A site that mixes oily side chains with charged and polar ones asks a binder to cover the first without stranding the others away from water. Such is the surface targeted here on nucleoside diphosphate kinase.

The target sequence: MSMEKTLVLVKPDAIQRGLIGEIVSRFEKKGLKLVGMKMMTLDEAILREHYAHLADKPFFGSLSKFMMKNPVIAMCWEGLECVNAVRLLCGITKARSAEAGSIRGDLAMSVSCNVVHASDSVENAGKEVKRFFKDGEIFDYKKTEFEHVYAEDEM

The starting design, a 65-residue minibinder: SYRRRVRSLERQLASLRAFIRDAEARGDDGDHMWLPLAGRREFFRALQRQLREARRAVANGLDDQ

Co-folded model of the target and the binder:
Amino acid sequence: MSMEKTLVLVKPDAIQRGLIGEIVSRFEKKGLKLVGMKMMTLDEAILREHYAHLADKPFFGSLSKFMMKNPVIAMCWEGLECVNAVRLLCGITKARSAEAGSIRGDLAMSVSCNVVHASDSVENAGKEVKRFFKDGEIFDYKKTEFEHVYAEDEM
Amino acid sequence: SYRRRVRSLERQLASLRAFIRDAEARGDDGDHMWLPLAGRREFFRALQRQLREARRAVANGLDDQ
């Protein structure tokens, strides 16, 4: 069995709207395992990796400071094929076109103010989890309900 | 110095304006993890405020103190 980890960010607009608990609840009700969660500001190392294509622009230093002012909630979720499952739960980027039942479809209307970010592939999920979480911030614990979430041959 | 800050902010705003214009021309209003189009406009306005403040400092002679 190949358990995956993926990164989810609760964006500043969702924090302002008081949606943290609702978003977390949806991932829990899906049967995903929470293995890391923290409120954090973005740091320069994270921003240099993401915005490498802008690193030479005159505004990069100011952009970094601007992005570091607003905290996010970083989360790491674990589950079988969870990278794709989490993306389906989030819905498409243009929230007013996202399916009802998805986080964006239920809670957002904007392509910009769309409440969450989720890793787009297994490869990027691995990179993003390491980018946001140090070793001591990811936890391995037994989730006893997995026998009620997965079939025996999926464990 | 505030005069140096004015020149730096002018360069930053010119570069950022071109970046936003190019992104809009490509139809790039998507979510790029952390900086959607609305965030780009908010950042642009933050730099404009800083430029106005730096220009006021120059006009008030604060580089001469």
């Amino acid at each position: 069995m190949s358990m995956e980890k993926t990164l989810v960010l609760v964006k500043p607009d969702a924090i302002q709207r008081g949606l943290i608990g609702e978003i977390v609840s949806r991932f829990e009700k899906k049967g995903l395992k929470l293995v890391g969660m923290k409120m954090m500001t973005l740091d320069e190392a994270i921003l240099r990796e993401h915005y490498a294509h802008l690193a030479d622009k005159p505004f990069f230093g100011s952009l970094s400071k601007f992005m570091m002012k607003n905290p996010v909630i970083a989360m790491c979720w674990e589950g079988l094929e969870c990278v794709n499952a989490v993306r389906l739960l989030c819905g498409i980027t243009k929230a007013r076109s996202a399916e009802a039942g998805s986080i964006r479809g239920d809670l957002a209307m904007s392509v910009s103010c769309n409440v969450v970010h989720a890793s787009d592939s297994v490869e990027n999920a691995g990179k993003e989890v390491k980018r946001f979480f140090k070793d001591g911030e990811i936890f391995d614990y037994k989730k006893t309900e997995f026998e009620h979430v997965y079939a025996e041959d999926e464990m | 110095s505030y005069r140096r800050r004015v020149r730096s902010l002018e360069r930053q705003l010119a570069s950022l304006r071109a970046f936003i214009r190019d992104a809009e021309a490509r139809g790039d209003d998507g979510d790029h993890m952390w900086l959607p189009l609305a965030g780009r406009r908010e950042f642009f306005r933050a730099l404009q405020r800083q430029l106005r403040e730096a220009r006021r400092a120059v006009a008030n002679g604060l580089d001469d103190q």

Every structure and binding change described here came from a computer model's assessment of the interface, not from measurement.

At the start, the binder's first helix lay against target L54, P58 and F59, and its second against F59, S62, L63 and F66. The loop between them reached target L9, H50, M67, R104 and F132. Each candidate carried one edit to the parent sequence, meaning the best design so far.

M33→Q, in the loop, was predicted to be tolerated, with no real gain. Methionine had rested against target H50, whereas glutamine made backbone hydrogen bonds with H50 and Y51. The exchange appeared roughly even, and the parent sequence stayed as it was.

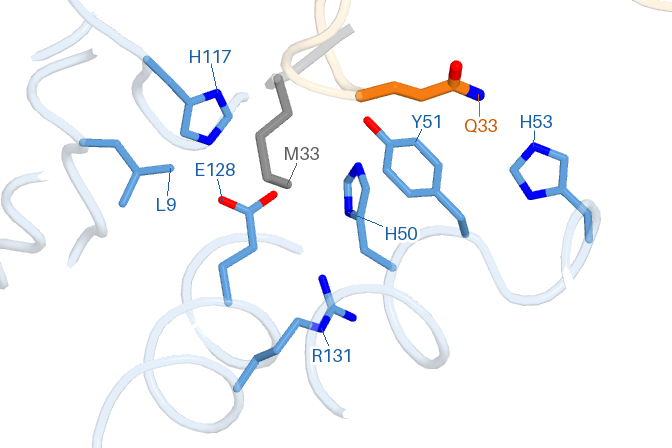
M33→Q near target H50 and Y51, with the old side chain in gray, the new one in orange and target residues in blue. Only one of the repeated predictions is pictured each time, with dashes for its possible hydrogen bonds; the description keeps to bonds found in a majority of the models.

R40→F, in the second helix, was predicted to strengthen binding greatly. Arginine had found no lasting partner, but phenylalanine settled against target Y51, L54 and L63, a patch that probably suits a nonpolar ring better than a flexible, charged chain. Elsewhere, binder D29 met target T93, binder L35 met target F66, and binder W34 gained a backbone hydrogen bond to target K11. The edit was carried forward.

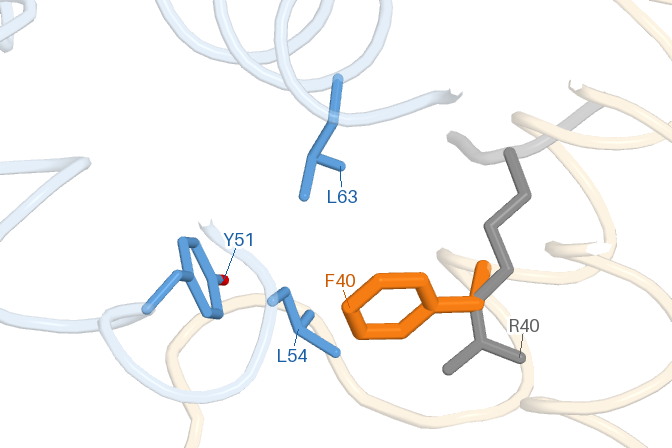
R40→F with target Y51, L54 and L63.

Q12→Y, in the first helix, underperformed in silico. Tyrosine still lay against target P58 and F59 but gave up glutamine's hydrogen bond to S62, and binder F19 lost contact with target F59. The ring apparently offered too little to repay those losses.

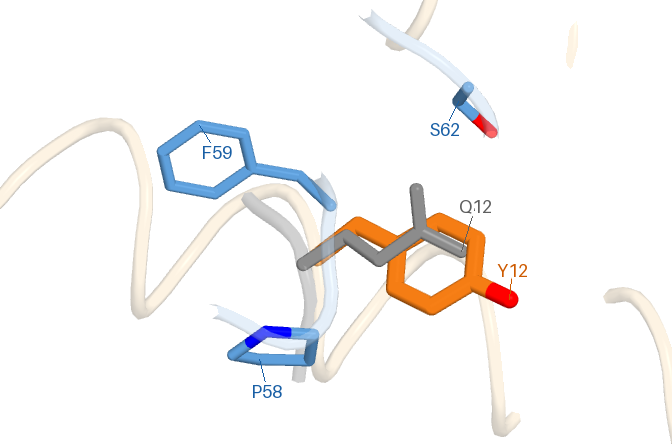
Q12→Y beside target P58, F59 and S62.

The loop edit D31→S was computed to be unfavorable. Aspartate had formed salt bridges with target R87 and R104 and a hydrogen bond with T93. Neutral serine only grazed T93, and binder D29 also let go of that residue, suggesting that this whole polar attachment had loosened.

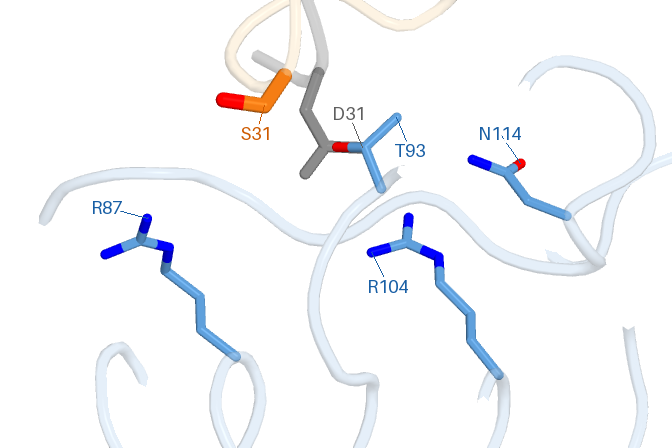
D31→S with target R87, T93 and R104.

P36→L, also in the loop, was predicted to be severely damaging. Proline had only brushed target K11, T93, V111, S112 and N114. Leucine reached target Y51, but the binder shifted position, gaining a hydrogen bond from its H32 to target E128 while losing one from its D29 to target T93. Proline restricts the backbone, so its role may have been to shape the loop.

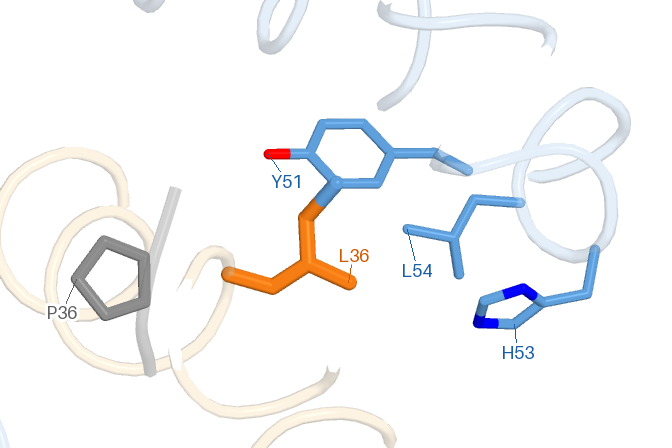
P36→L near target Y51, H53 and L54, with the old binder laid onto the new pose.

W34→T was expected to hurt badly. From the loop, tryptophan had filled a largely hydrophobic pocket, including target L9, L42, H50, M67, H117 and F132, and hydrogen-bonded to H117. Threonine retained contact with L9 and L42 and formed hydrogen bonds with target Y51, but was probably too small and polar for the space.

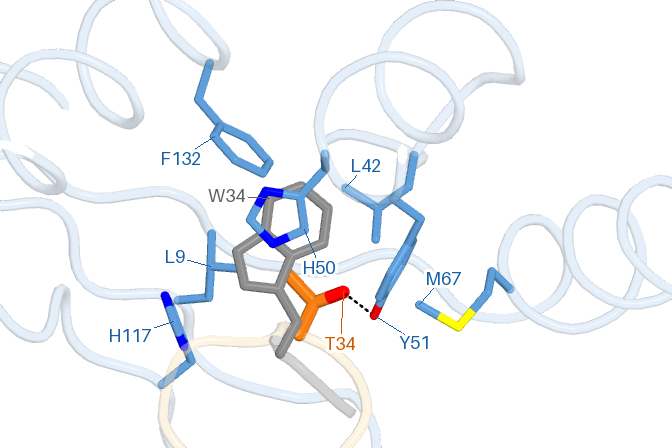
W34→T among target L9, L42, H50, Y51, M67, H117 and F132.

In the second helix, G39→S was predicted to weaken binding. Neither residue did more than skim target F66, yet binder D31 lost its salt bridge to target R87 and binder L35 left target F66. New loop contacts with target H50 and S112 did not compensate. Even a small side chain here may have displaced the neighboring loop.

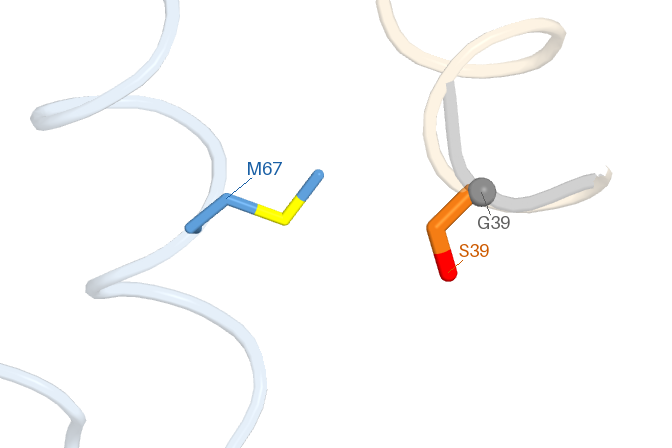
G39→S near target M67, with the old binder laid onto the new pose.

The candidate carrying H32→K underperformed in silico. This loop histidine had rested on target D120, and lysine hardly reached it despite their opposite charges. Binder W34 gained a hydrogen bond to target E128, but binder D29 and M33 parted from target T93 and Y51, respectively. A nearby acid did not guarantee a salt bridge.

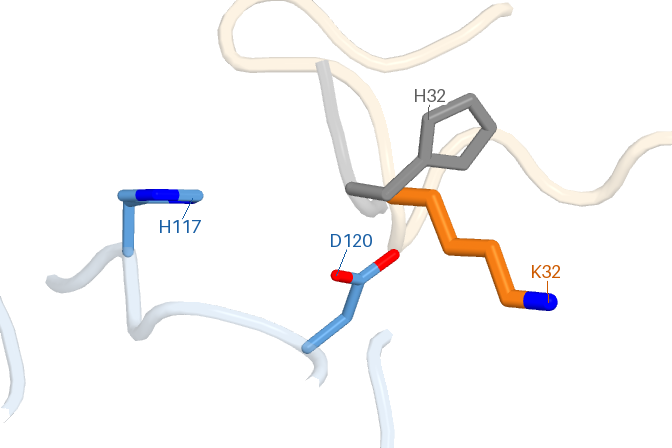
H32→K with target H117 and D120.

W34→I outperformed the parent sequence in silico and was kept alongside F40. Isoleucine preserved the packing against target L9, H50, M67, H117 and F132 and the backbone hydrogen bond to K11, while shedding tryptophan's other contacts, including its hydrogen bond to H117. A compact, branched hydrophobe may have fitted more comfortably, though the contacts alone did not explain the gain.

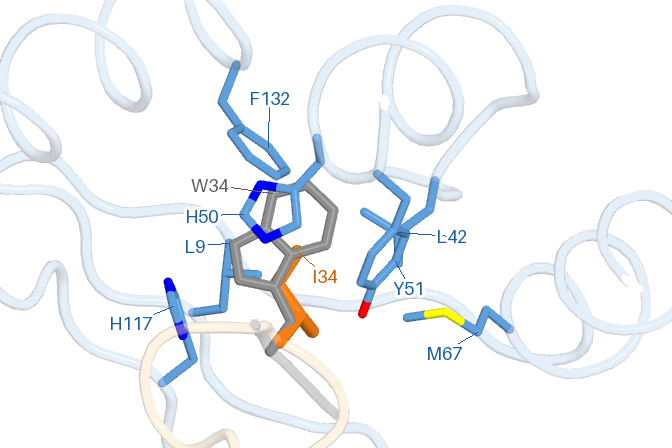
W34→I among target L9, H50, M67, H117 and F132.

D31→G was computed to be about neutral and was not adopted. Glycine gave up the salt bridges to target R87 and R104 and the hydrogen bond to T93. Binder D29 also left target T93, and binder I34 left target F132. Why glycine escaped the penalty that serine had paid in the earlier parent sequence was unclear from the contacts.

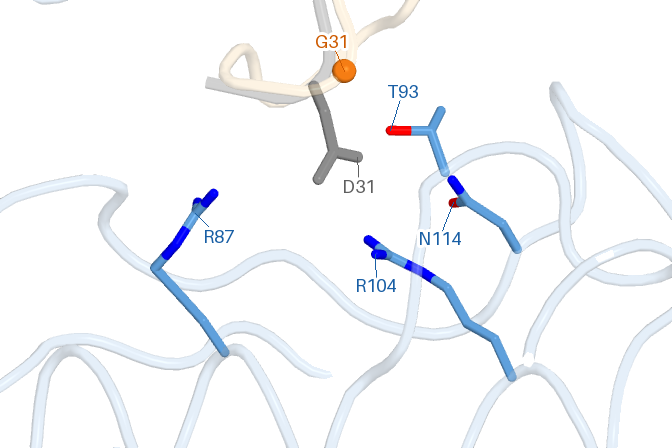
D31→G with target R87, T93 and R104.

I34→F was predicted to weaken binding sharply. Phenylalanine touched the same pocket residues and kept the backbone hydrogen bond to target K11, and only the packing of binder D29 against target T93 disappeared. That hardly accounted for so large a drop. Shape may have mattered more than size, since the pocket had accommodated the larger tryptophan.

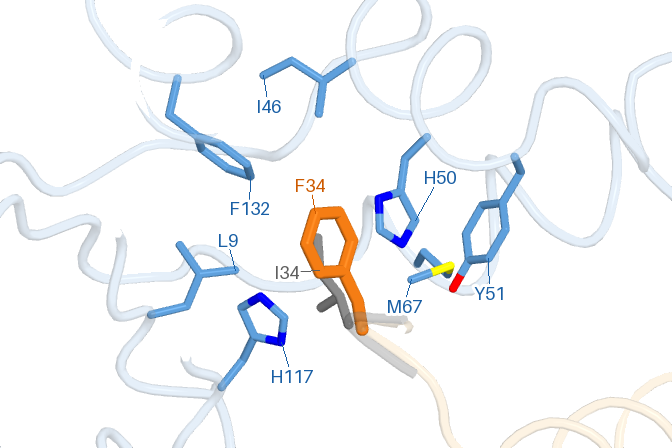
I34→F among target L9, H50, M67, H117 and F132.

Shortening an acid in the second helix, E42→D, was predicted to be tolerated without benefit. Either side chain hydrogen-bonded to target S112, which suggested some latitude in reach. The parent sequence kept its glutamate.

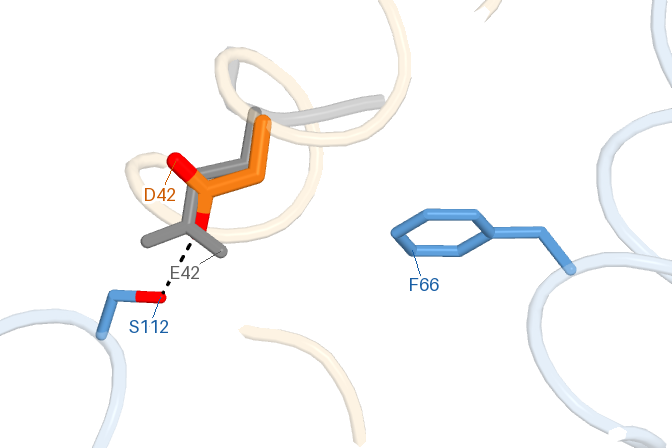
E42→D beside target F66 and S112.

Q12→F was expected to hurt. Like tyrosine, phenylalanine stayed against target P58 and F59 but lost the hydrogen bond to S62, and a new contact between binder R11 and target P58 did not make up for it. Together, the aromatic edits pointed to a useful role for glutamine's amide.

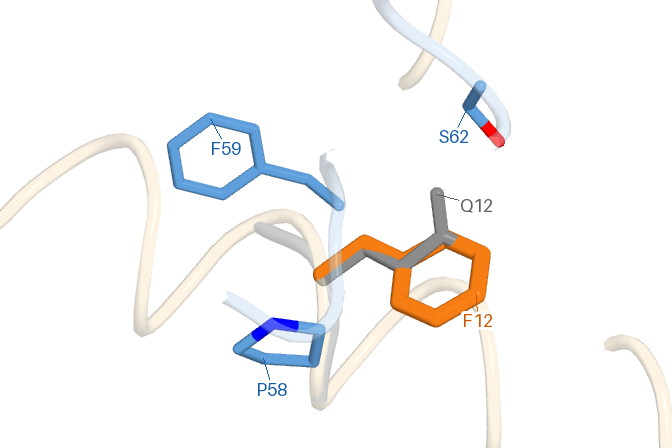
Q12→F beside target P58, F59 and S62.

D31→E preserved the charge but was computed to be unfavorable. Glutamate still engaged target R87 and T93, but the salt bridge to R104 vanished, as did the hydrogen bond from binder D29 to target T93. The extra methylene may have misplaced the carboxylate. Given the glycine result, fit seemed to matter more here than charge alone.

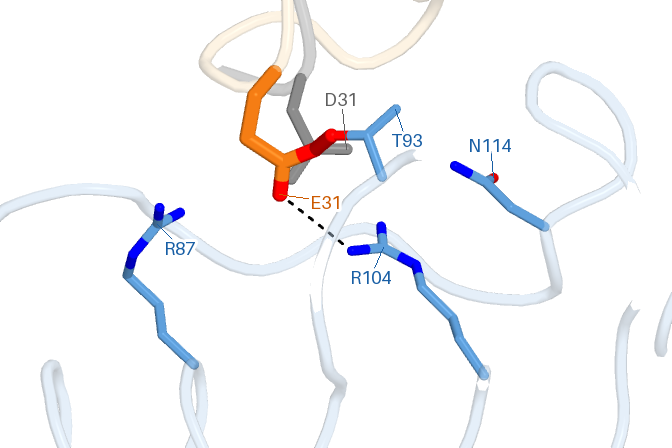
D31→E with target R87, T93 and R104.

Repeated with binder I34 in place, P36→L was again predicted to be highly damaging. Leucine traded proline's light contacts for packing against target L42 and I46, and the binder moved. Its D29 came away from target T93, and its D31 lost the salt bridge to target R87, consistent with proline keeping the loop in register.

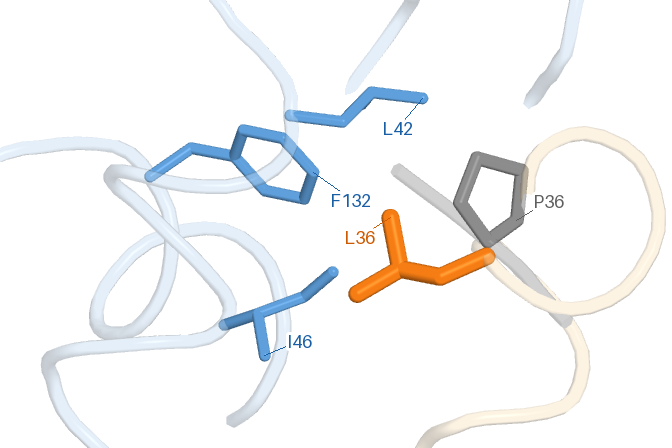
P36→L near target L42, I46 and F132, with the old binder laid onto the new pose.

L47→E, in the binder's second helix, underperformed in silico. Both side chains made only glancing contact with target S62, so the interface offered no clear explanation. A charge in place of leucine might have disturbed the binder's own packing.

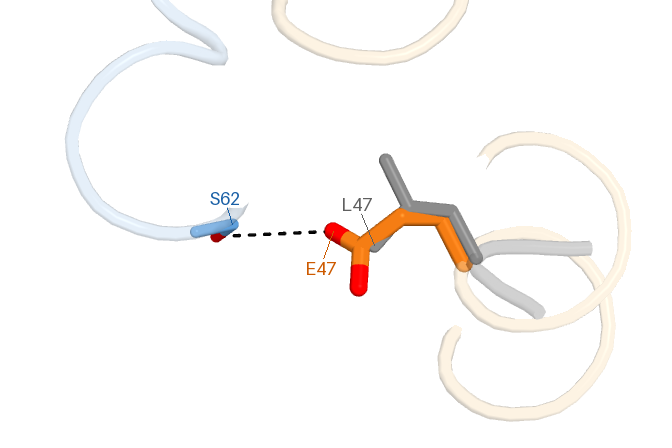
L47→E near target S62.

F40→Q was predicted to weaken binding. Glutamine held none of the ring's contacts with target Y51, L54 and L63, and binder F19 slipped off target F59. Like arginine before it, this polar side chain found no stable partner, reinforcing the inference that the patch preferred a hydrophobic one.

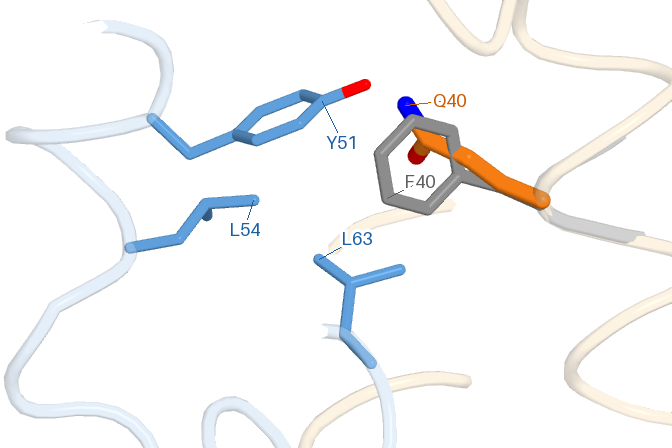
F40→Q with target Y51, L54 and L63.

P36→D was computed to be unfavorable. Where proline had scarcely met the target, aspartate made a salt bridge with target K11 and a hydrogen bond with N114, while binder M33 added a backbone hydrogen bond to target H117. These gains may have been outweighed by the loss of proline's rigidity or the cost of stripping water from a charge.

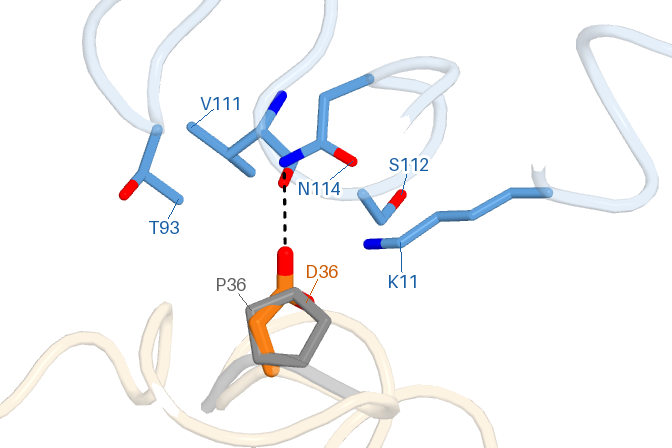
P36→D among target K11, T93, V111, S112 and N114.

The best design overall was R40→F/W34→I, which far outperformed the starting design in silico and had a confidently predicted interface.

Its sequence: SYRRRVRSLERQLASLRAFIRDAEARGDDGDHMILPLAGFREFFRALQRQLREARRAVANGLDDQ

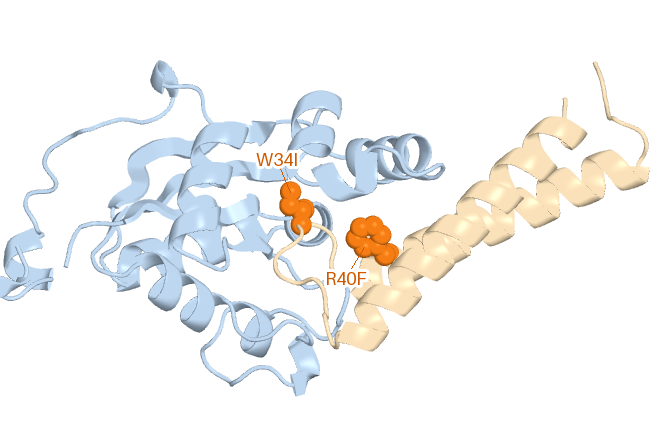
The final complex, with the target in pale blue, the binder in pale orange and the changed side chains, I34 and F40, as orange spheres.

For this target, the predictions favored well-fitted hydrophobic anchors: phenylalanine at binder position 40 against target Y51, L54 and L63, and isoleucine at position 34 in the pocket lined by target L9, H50, M67, H117 and F132. Binder L16, F19, L35 and F43 covered the surface around target F59 and F66, though they were never varied. Around these anchors, the predictions favored keeping binder Q12 for target S62, binder D31 for target R87, T93 and R104, and binder H32 beside target D120. Either acid served at position 42, and glycine was tolerated at 31.

The choices computed to be unfavorable were polar side chains at binder position 40, threonine or phenylalanine at 34, aromatic rings at 12, serine or glutamate at 31, and lysine at 32. Binder P36, G39 and L47 were also best left alone: they made little direct contact, yet every replacement tried was predicted to weaken binding.